Designing a nanobody against peptidyl-tRNA hydrolase

The target is peptidyl-tRNA hydrolase from Delphacidae.

Target sequence: MASPIIQYVLLRKDLQKKYKYSMGTVIAQVCQACLAANERFKTKPETVQYLKNYQSMPRVILQVDDEKALQQAEELLKSNNLDYHVWVEHPEVQTSIALRPYSESNVEEYMICFKLYK

Starting nanobody, numbered sequentially along the chain: QVQLQESGGGLVQAGGSLRLSCAASGRTFSNKGMGWFRQAPGKEREFVTAIIASGGFTNYADSVKGRFTISRDNAKNTAYLQMNSLKPEDTAVYYCAGPTGRGSVLYEDNFYWGQGTQVTVSS

Computed backbone of the complex, before any changes:
Amino acid sequence: MASPIIQYVLLRKDLQKKYKYSMGTVIAQVCQACLAANERFKTKPETVQYLKNYQSMPRVILQVDDEKALQQAEELLKSNNLDYHVWVEHPEVQTSIALRPYSESNVEEYMICFKLYK
Amino acid sequence: QVQLQESGGGLVQAGGSLRLSCAASGRTFSNKGMGWFRQAPGKEREFVTAIIASGGFTNYADSVKGRFTISRDNAKNTAYLQMNSLKPEDTAVYYCAGPTGRGSVLYEDNFYWGQGTQVTVSS
Repeated sequence: MASPIIQYVLLRKDLQKKYKYSMGTVIAQVCQACLAANERFKTKPETVQYLKNYQSMPRVILQVDDEKALQQAEELLKSNNLDYHVWVEHPEVQTSIALRPYSESNVEEYMICFKLYK
Repeated sequence: QVQLQESGGGLVQAGGSLRLSCAASGRTFSNKGMGWFRQAPGKEREFVTAIIASGGFTNYADSVKGRFTISRDNAKNTAYLQMNSLKPEDTAVYYCAGPTGRGSVLYEDNFYWGQGTQVTVSS
């Protein structure tokens, strides 16, 4: 079976505690990061295919504990030439990273390093 | 198809050390990430640590950071977990995990799991 195209997001776990974000604000970080990544990488074939199939756009939200963990995750993505967007919430809070859509099998080896956001 | 076999578990006194091994057979995992998870009685399986194929990035659960070290020997298709300063709370069945390559929207379906090895830390 062909590997599905999935969009992974790394989301900071400490946003409500540290910045008093509401649940809605935390959820918005995921949405904003994904929209930005999709626009930034809109010409990539996997992004085109993912968005064309708009009735089935799977997404997995993974956890990082704080800003340092998010920065370490970015270094992993950068050093392995993965395409992503870091969302910065006003005024200067890095909240999340959305990868562009990828065939899951091509990125699962990196995603094993992060647990599901719960 | 990949088979993962954990070894090195056992009984140890608090403050002691153990080294777990995870040997992969059937296919090389030299270009695959690897992880360790654990499950204590009555609890859900939890992330412990993971390492990417190159060995250049590792991640650790806060509860083990500074005490546990993951490493890999790609020539031997083996990953290791060095566990130091063990605490009774580390008592669990430890599972090795590696990616399947099949691709699934269900996150845990993307990993092969070993049979597990018991680690018991007595006070």

All structures and binding changes here are computed predictions, and none has been confirmed by measurement.

1. G101E is predicted to weaken binding relative to the starting design. In the binder's CDR3, G101 hydrogen-bonds through its backbone to target E108, whereas the mutant cannot be placed on the target with confidence. Glutamate probably adds both unwanted bulk and a negative charge beside an acidic residue. The starting design remains the running best.

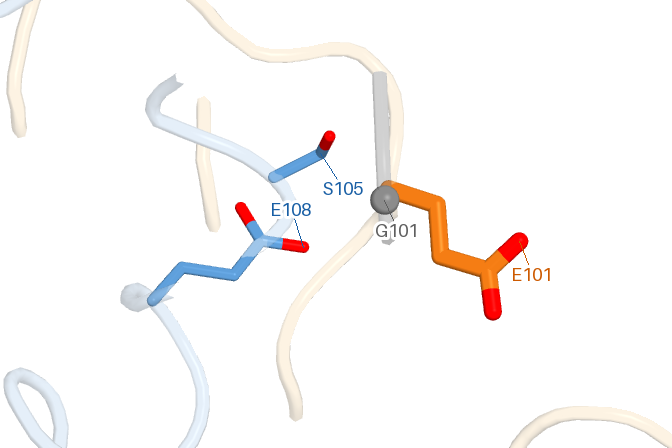
G101E beside target S105 and E108, with the old side chain in gray, the new one in orange and target residues in blue. These views use one predicted model apiece and draw its polar contacts as dashes; only those that persist from model to model count as bonds in the text.

2. I52D is classed as a predicted gain in affinity. This CDR2 position rests against target L76 both before and after the substitution. Aspartate is not an obvious partner for leucine, and the contacts do not explain the gain. The mutant becomes the running best.

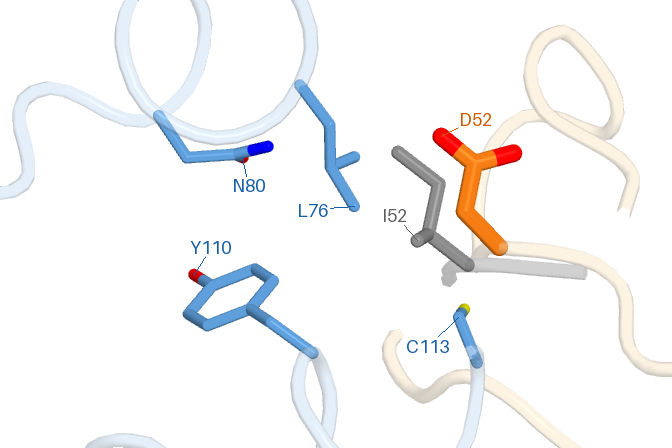
I52D with target L76, N80, Y110 and C113.

3. For the modelled complex, D52T sharply reduces affinity. The binder's D52 touches target L76, but threonine gives no reliable docking arrangement. Since isoleucine and aspartate both allow that contact, neither polarity nor branching alone accounts for the result. D52 stays.

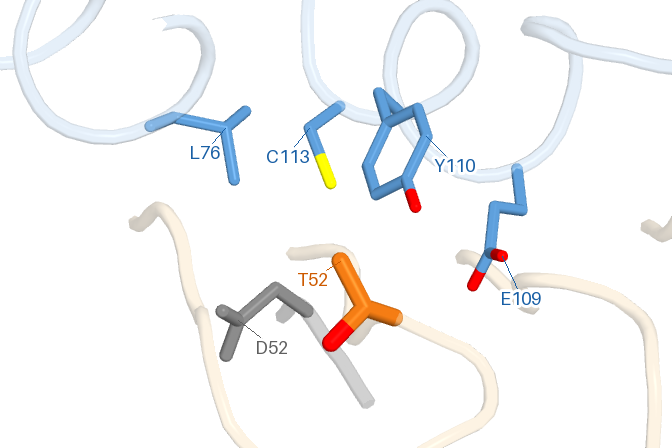
D52T with target L76, E109, Y110 and C113.

4. The computed verdict on N110Y is strongly destabilizing for binding. The binder's N110, in CDR3, hydrogen-bonds to target E104 and lies against E104 and E108. With tyrosine, the binding mode becomes uncertain. A large ring may fit poorly where a compact amide meets these helix glutamates, and N110 is kept.

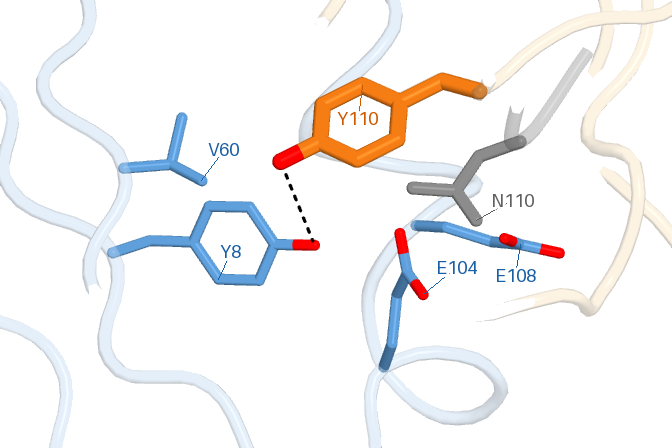
N110Y with target Y8, V60, E104 and E108.

5. Y107F is expected to strengthen binding. The binder's Y107, in CDR3, packs against target V60, L62 and L116 and hydrogen-bonds to the backbone of F114. Phenylalanine gives up that bond, keeps the packing and also reaches target Y8 and M111. This largely nonpolar pocket seems to prefer a ring without a hydroxyl. The running best is now I52D/Y107F.

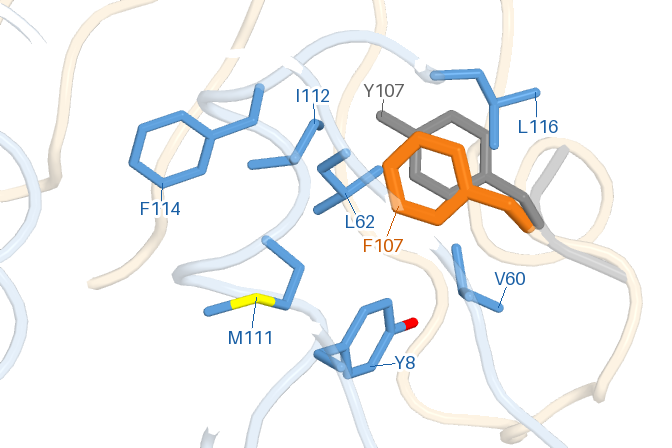
Y107F among target Y8, V60, L62, M111, I112, F114 and L116.

6. G101Y is classed as a large predicted loss of affinity. The binder's glycine holds target E108 through a backbone hydrogen bond, and the tyrosine mutant has no dependable placement. A neutral ring fares badly here, as glutamate did, so charge cannot be the whole explanation. The position probably needs glycine's small size or backbone freedom, and G101 stays.

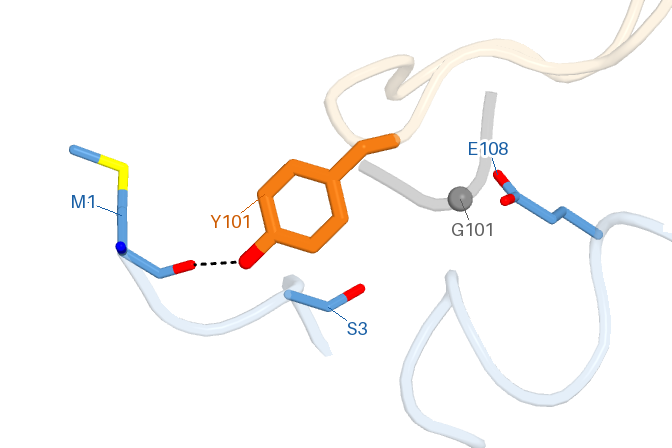
G101Y with target M1, S3 and E108.

7. In the modelled complex, V105T leaves affinity about the same. The binder's V105, in CDR3, touches target loop residues P4, I6 and P58. The similarly shaped threonine keeps both prolines but loses I6, which suggests that this contact contributes little. The running best keeps valine.

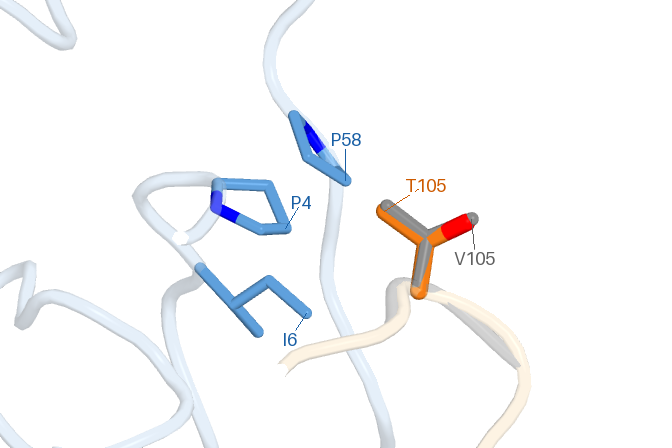
V105T with target P4, I6 and P58.

8. The computed verdict on T100G is strongly stabilizing for binding. The binder's T100, in CDR3, only grazes target E108, whereas G100 forms a backbone hydrogen bond to it. Elsewhere, binder P99 gains contact with target I112, and binder F111 with E108. Binder K32 loses its salt bridge to target E109, and binder N110 its packing against E108. Removing the side chain plausibly lets the loop settle against the helix, outweighing those losses. The running best becomes I52D/T100G/Y107F.

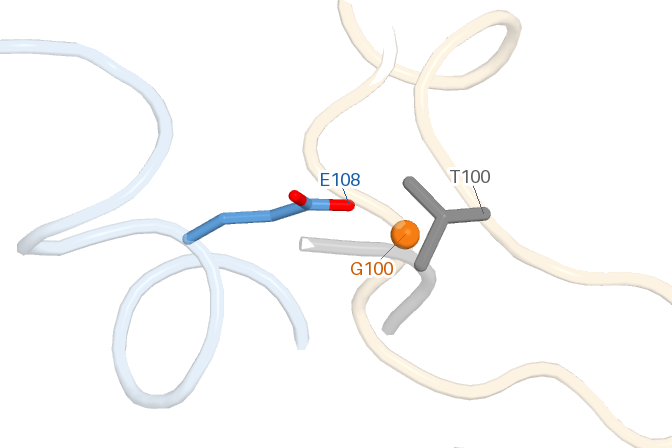
T100G beside target E108.

9. F111P is predicted to weaken binding greatly. The binder's F111, in CDR3, covers target E108 and I112, and the proline mutant yields no trustworthy complex. Proline removes the broad aromatic surface and restricts the backbone, either of which could unseat the loop. F111 is retained.

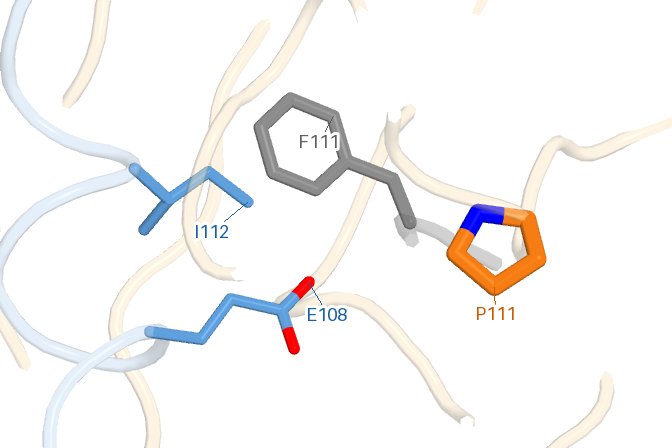
F111P, laid onto the earlier design's pose, with target E108 and I112.

10. N59E falls among the large predicted losses of affinity. The binder's N59, in CDR2, hydrogen-bonds to the backbone of target C113, while glutamate leaves the binder's position unresolved. The likely cause is that glutamate is longer and, unlike an amide, cannot donate a hydrogen bond to a backbone carbonyl. N59 stays.

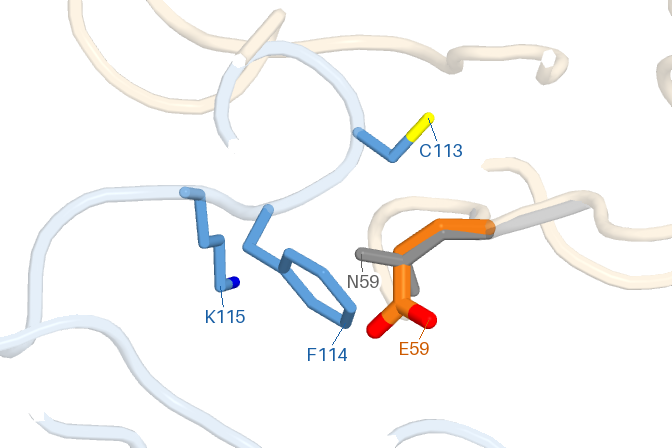
N59E, laid onto the earlier design's pose, with target C113, F114 and K115.

11. For the modelled complex, the reversion F107Y reduces affinity. Tyrosine keeps phenylalanine's packing on target Y8, V60, L62, M111 and L116 and adds hydrogen bonds to the backbone of M111, I112 and F114. Binder P99 loses contact with target I112. The new bonds may not repay the cost of stripping water from the hydroxyl, in agreement with mutant 5. F107 is kept.

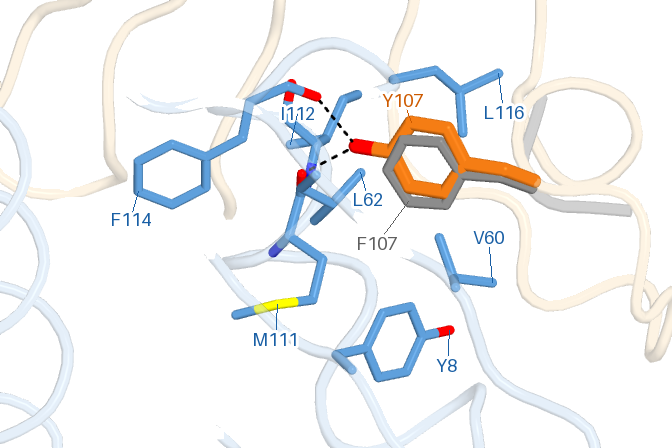
F107Y among target Y8, V60, L62, M111, I112, F114 and L116.

12. The computed verdict on F57W is destabilizing for binding. The binder's F57, in CDR2, lies against target Q72, L76, C113 and F114. Tryptophan keeps these neighbours and adds A73, while binder P99 again loses target I112. The larger ring may shift the binder slightly, though the contacts do not settle the cause. The running best keeps F57.

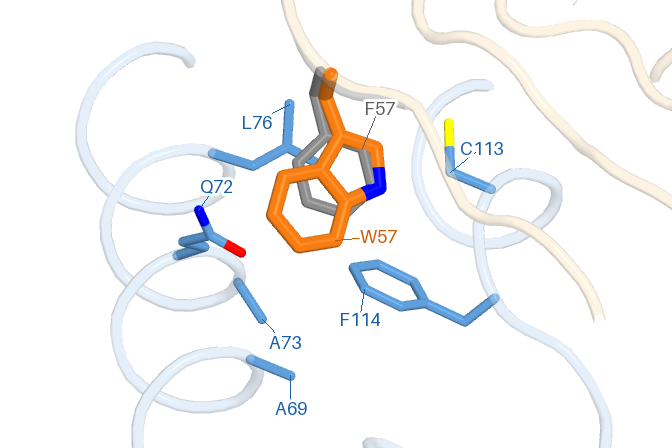
F57W with target A69, Q72, A73, L76, C113 and F114.

13. N110R is expected to weaken binding. Arginine replaces the binder's hydrogen bond to target E104 with a salt bridge and adds a hydrogen bond to target Y8. However, binder P99 loses target I112, and binder V105 loses target P4. Taken with N110Y, this suggests that long or bulky side chains disturb the seating of CDR3, even when their charge suits the target. N110 remains.

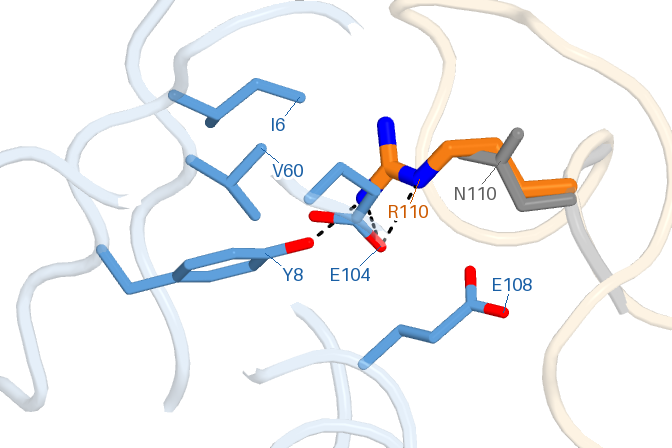
N110R with target I6, Y8, V60, E104 and E108.

14. V105I is classed as roughly neutral for predicted affinity. Like threonine, isoleucine keeps the binder's contacts with target P4 and P58 and loses I6. Binder P99 also parts from target I112, so that loss alone is unlikely to explain mutants 11 to 13. Valine stays at this apparently tolerant position.

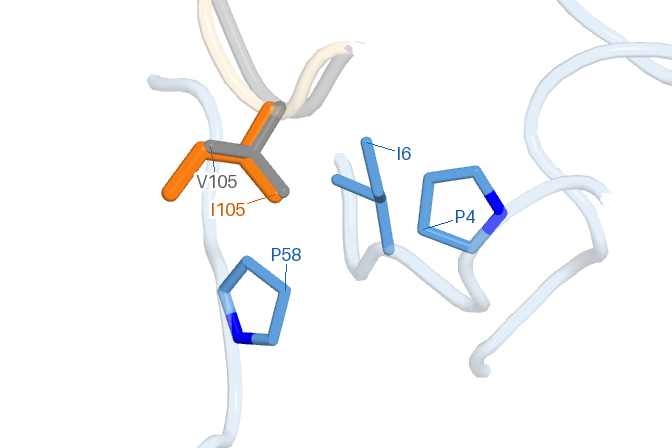
V105I with target P4, I6 and P58.

15. In the modelled complex, F107D sharply reduces affinity. The binder's F107 fills the pocket lined by target Y8, V60, L62, M111 and L116, and with aspartate no convincing binding mode emerges. A short, charged side chain would presumably leave the pocket unfilled and be costly to bury. F107 stays.

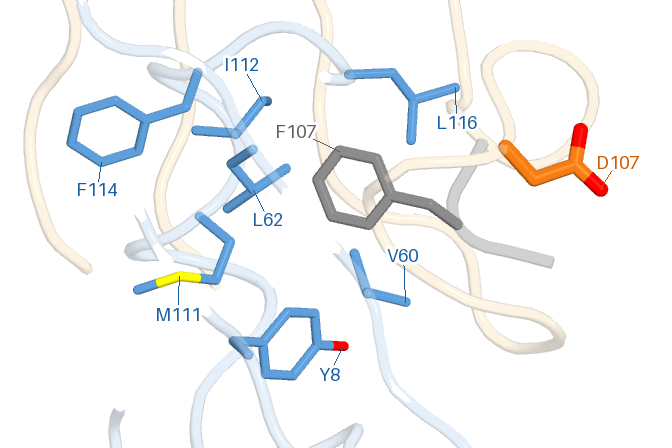
F107D among target Y8, V60, L62, M111, I112, F114 and L116.

The best design overall is I52D/T100G/Y107F. Its interface is modelled with confidence, and it is predicted to bind far better than the starting design.

Final sequence: QVQLQESGGGLVQAGGSLRLSCAASGRTFSNKGMGWFRQAPGKEREFVTAIDASGGFTNYADSVKGRFTISRDNAKNTAYLQMNSLKPEDTAVYYCAGPGGRGSVLFEDNFYWGQGTQVTVSS

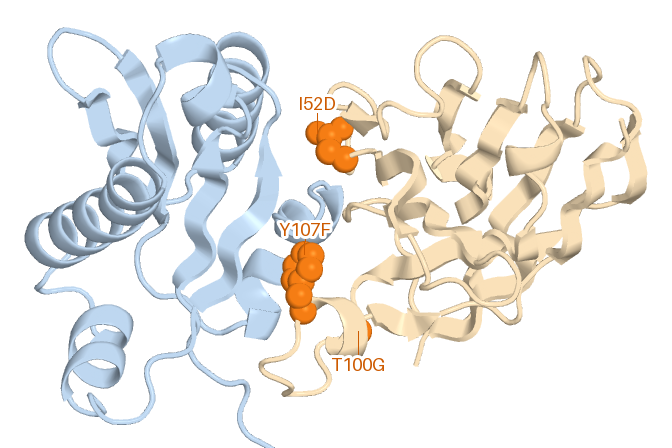
The final complex, with the target in pale blue, the binder in pale orange and the side chains that differ from the start as orange spheres.

For this target, the predictions favor a CDR3 that fills a nonpolar pocket and brings its backbone close to an acidic helix. Binder position 107 does best with phenylalanine, packed among target Y8, V60, L62, M111 and L116. Glycines at binder positions 100 and 101 offer backbone hydrogen bonds to target E108. Beside them, the compact amide of binder N110 suits target E104, and the ring of binder F111 covers target E108 and I112.

In CDR2, the predictions favor phenylalanine at 57 against target Q72, L76, C113 and F114, and asparagine at 59 for the backbone of target C113. Aspartate is preferred at binder position 52, for reasons the contacts leave open. Binder position 105 accepts valine, threonine or isoleucine about equally.

On the binder, the predictions argue against side chains at 100 and 101, a hydroxyl or negative charge at 107, larger residues at 57 and 110, threonine at 52, glutamate at 59 and proline at 111. Extra hydrogen bonds or a new salt bridge do not by themselves improve predicted binding, and a close fit appears to matter more.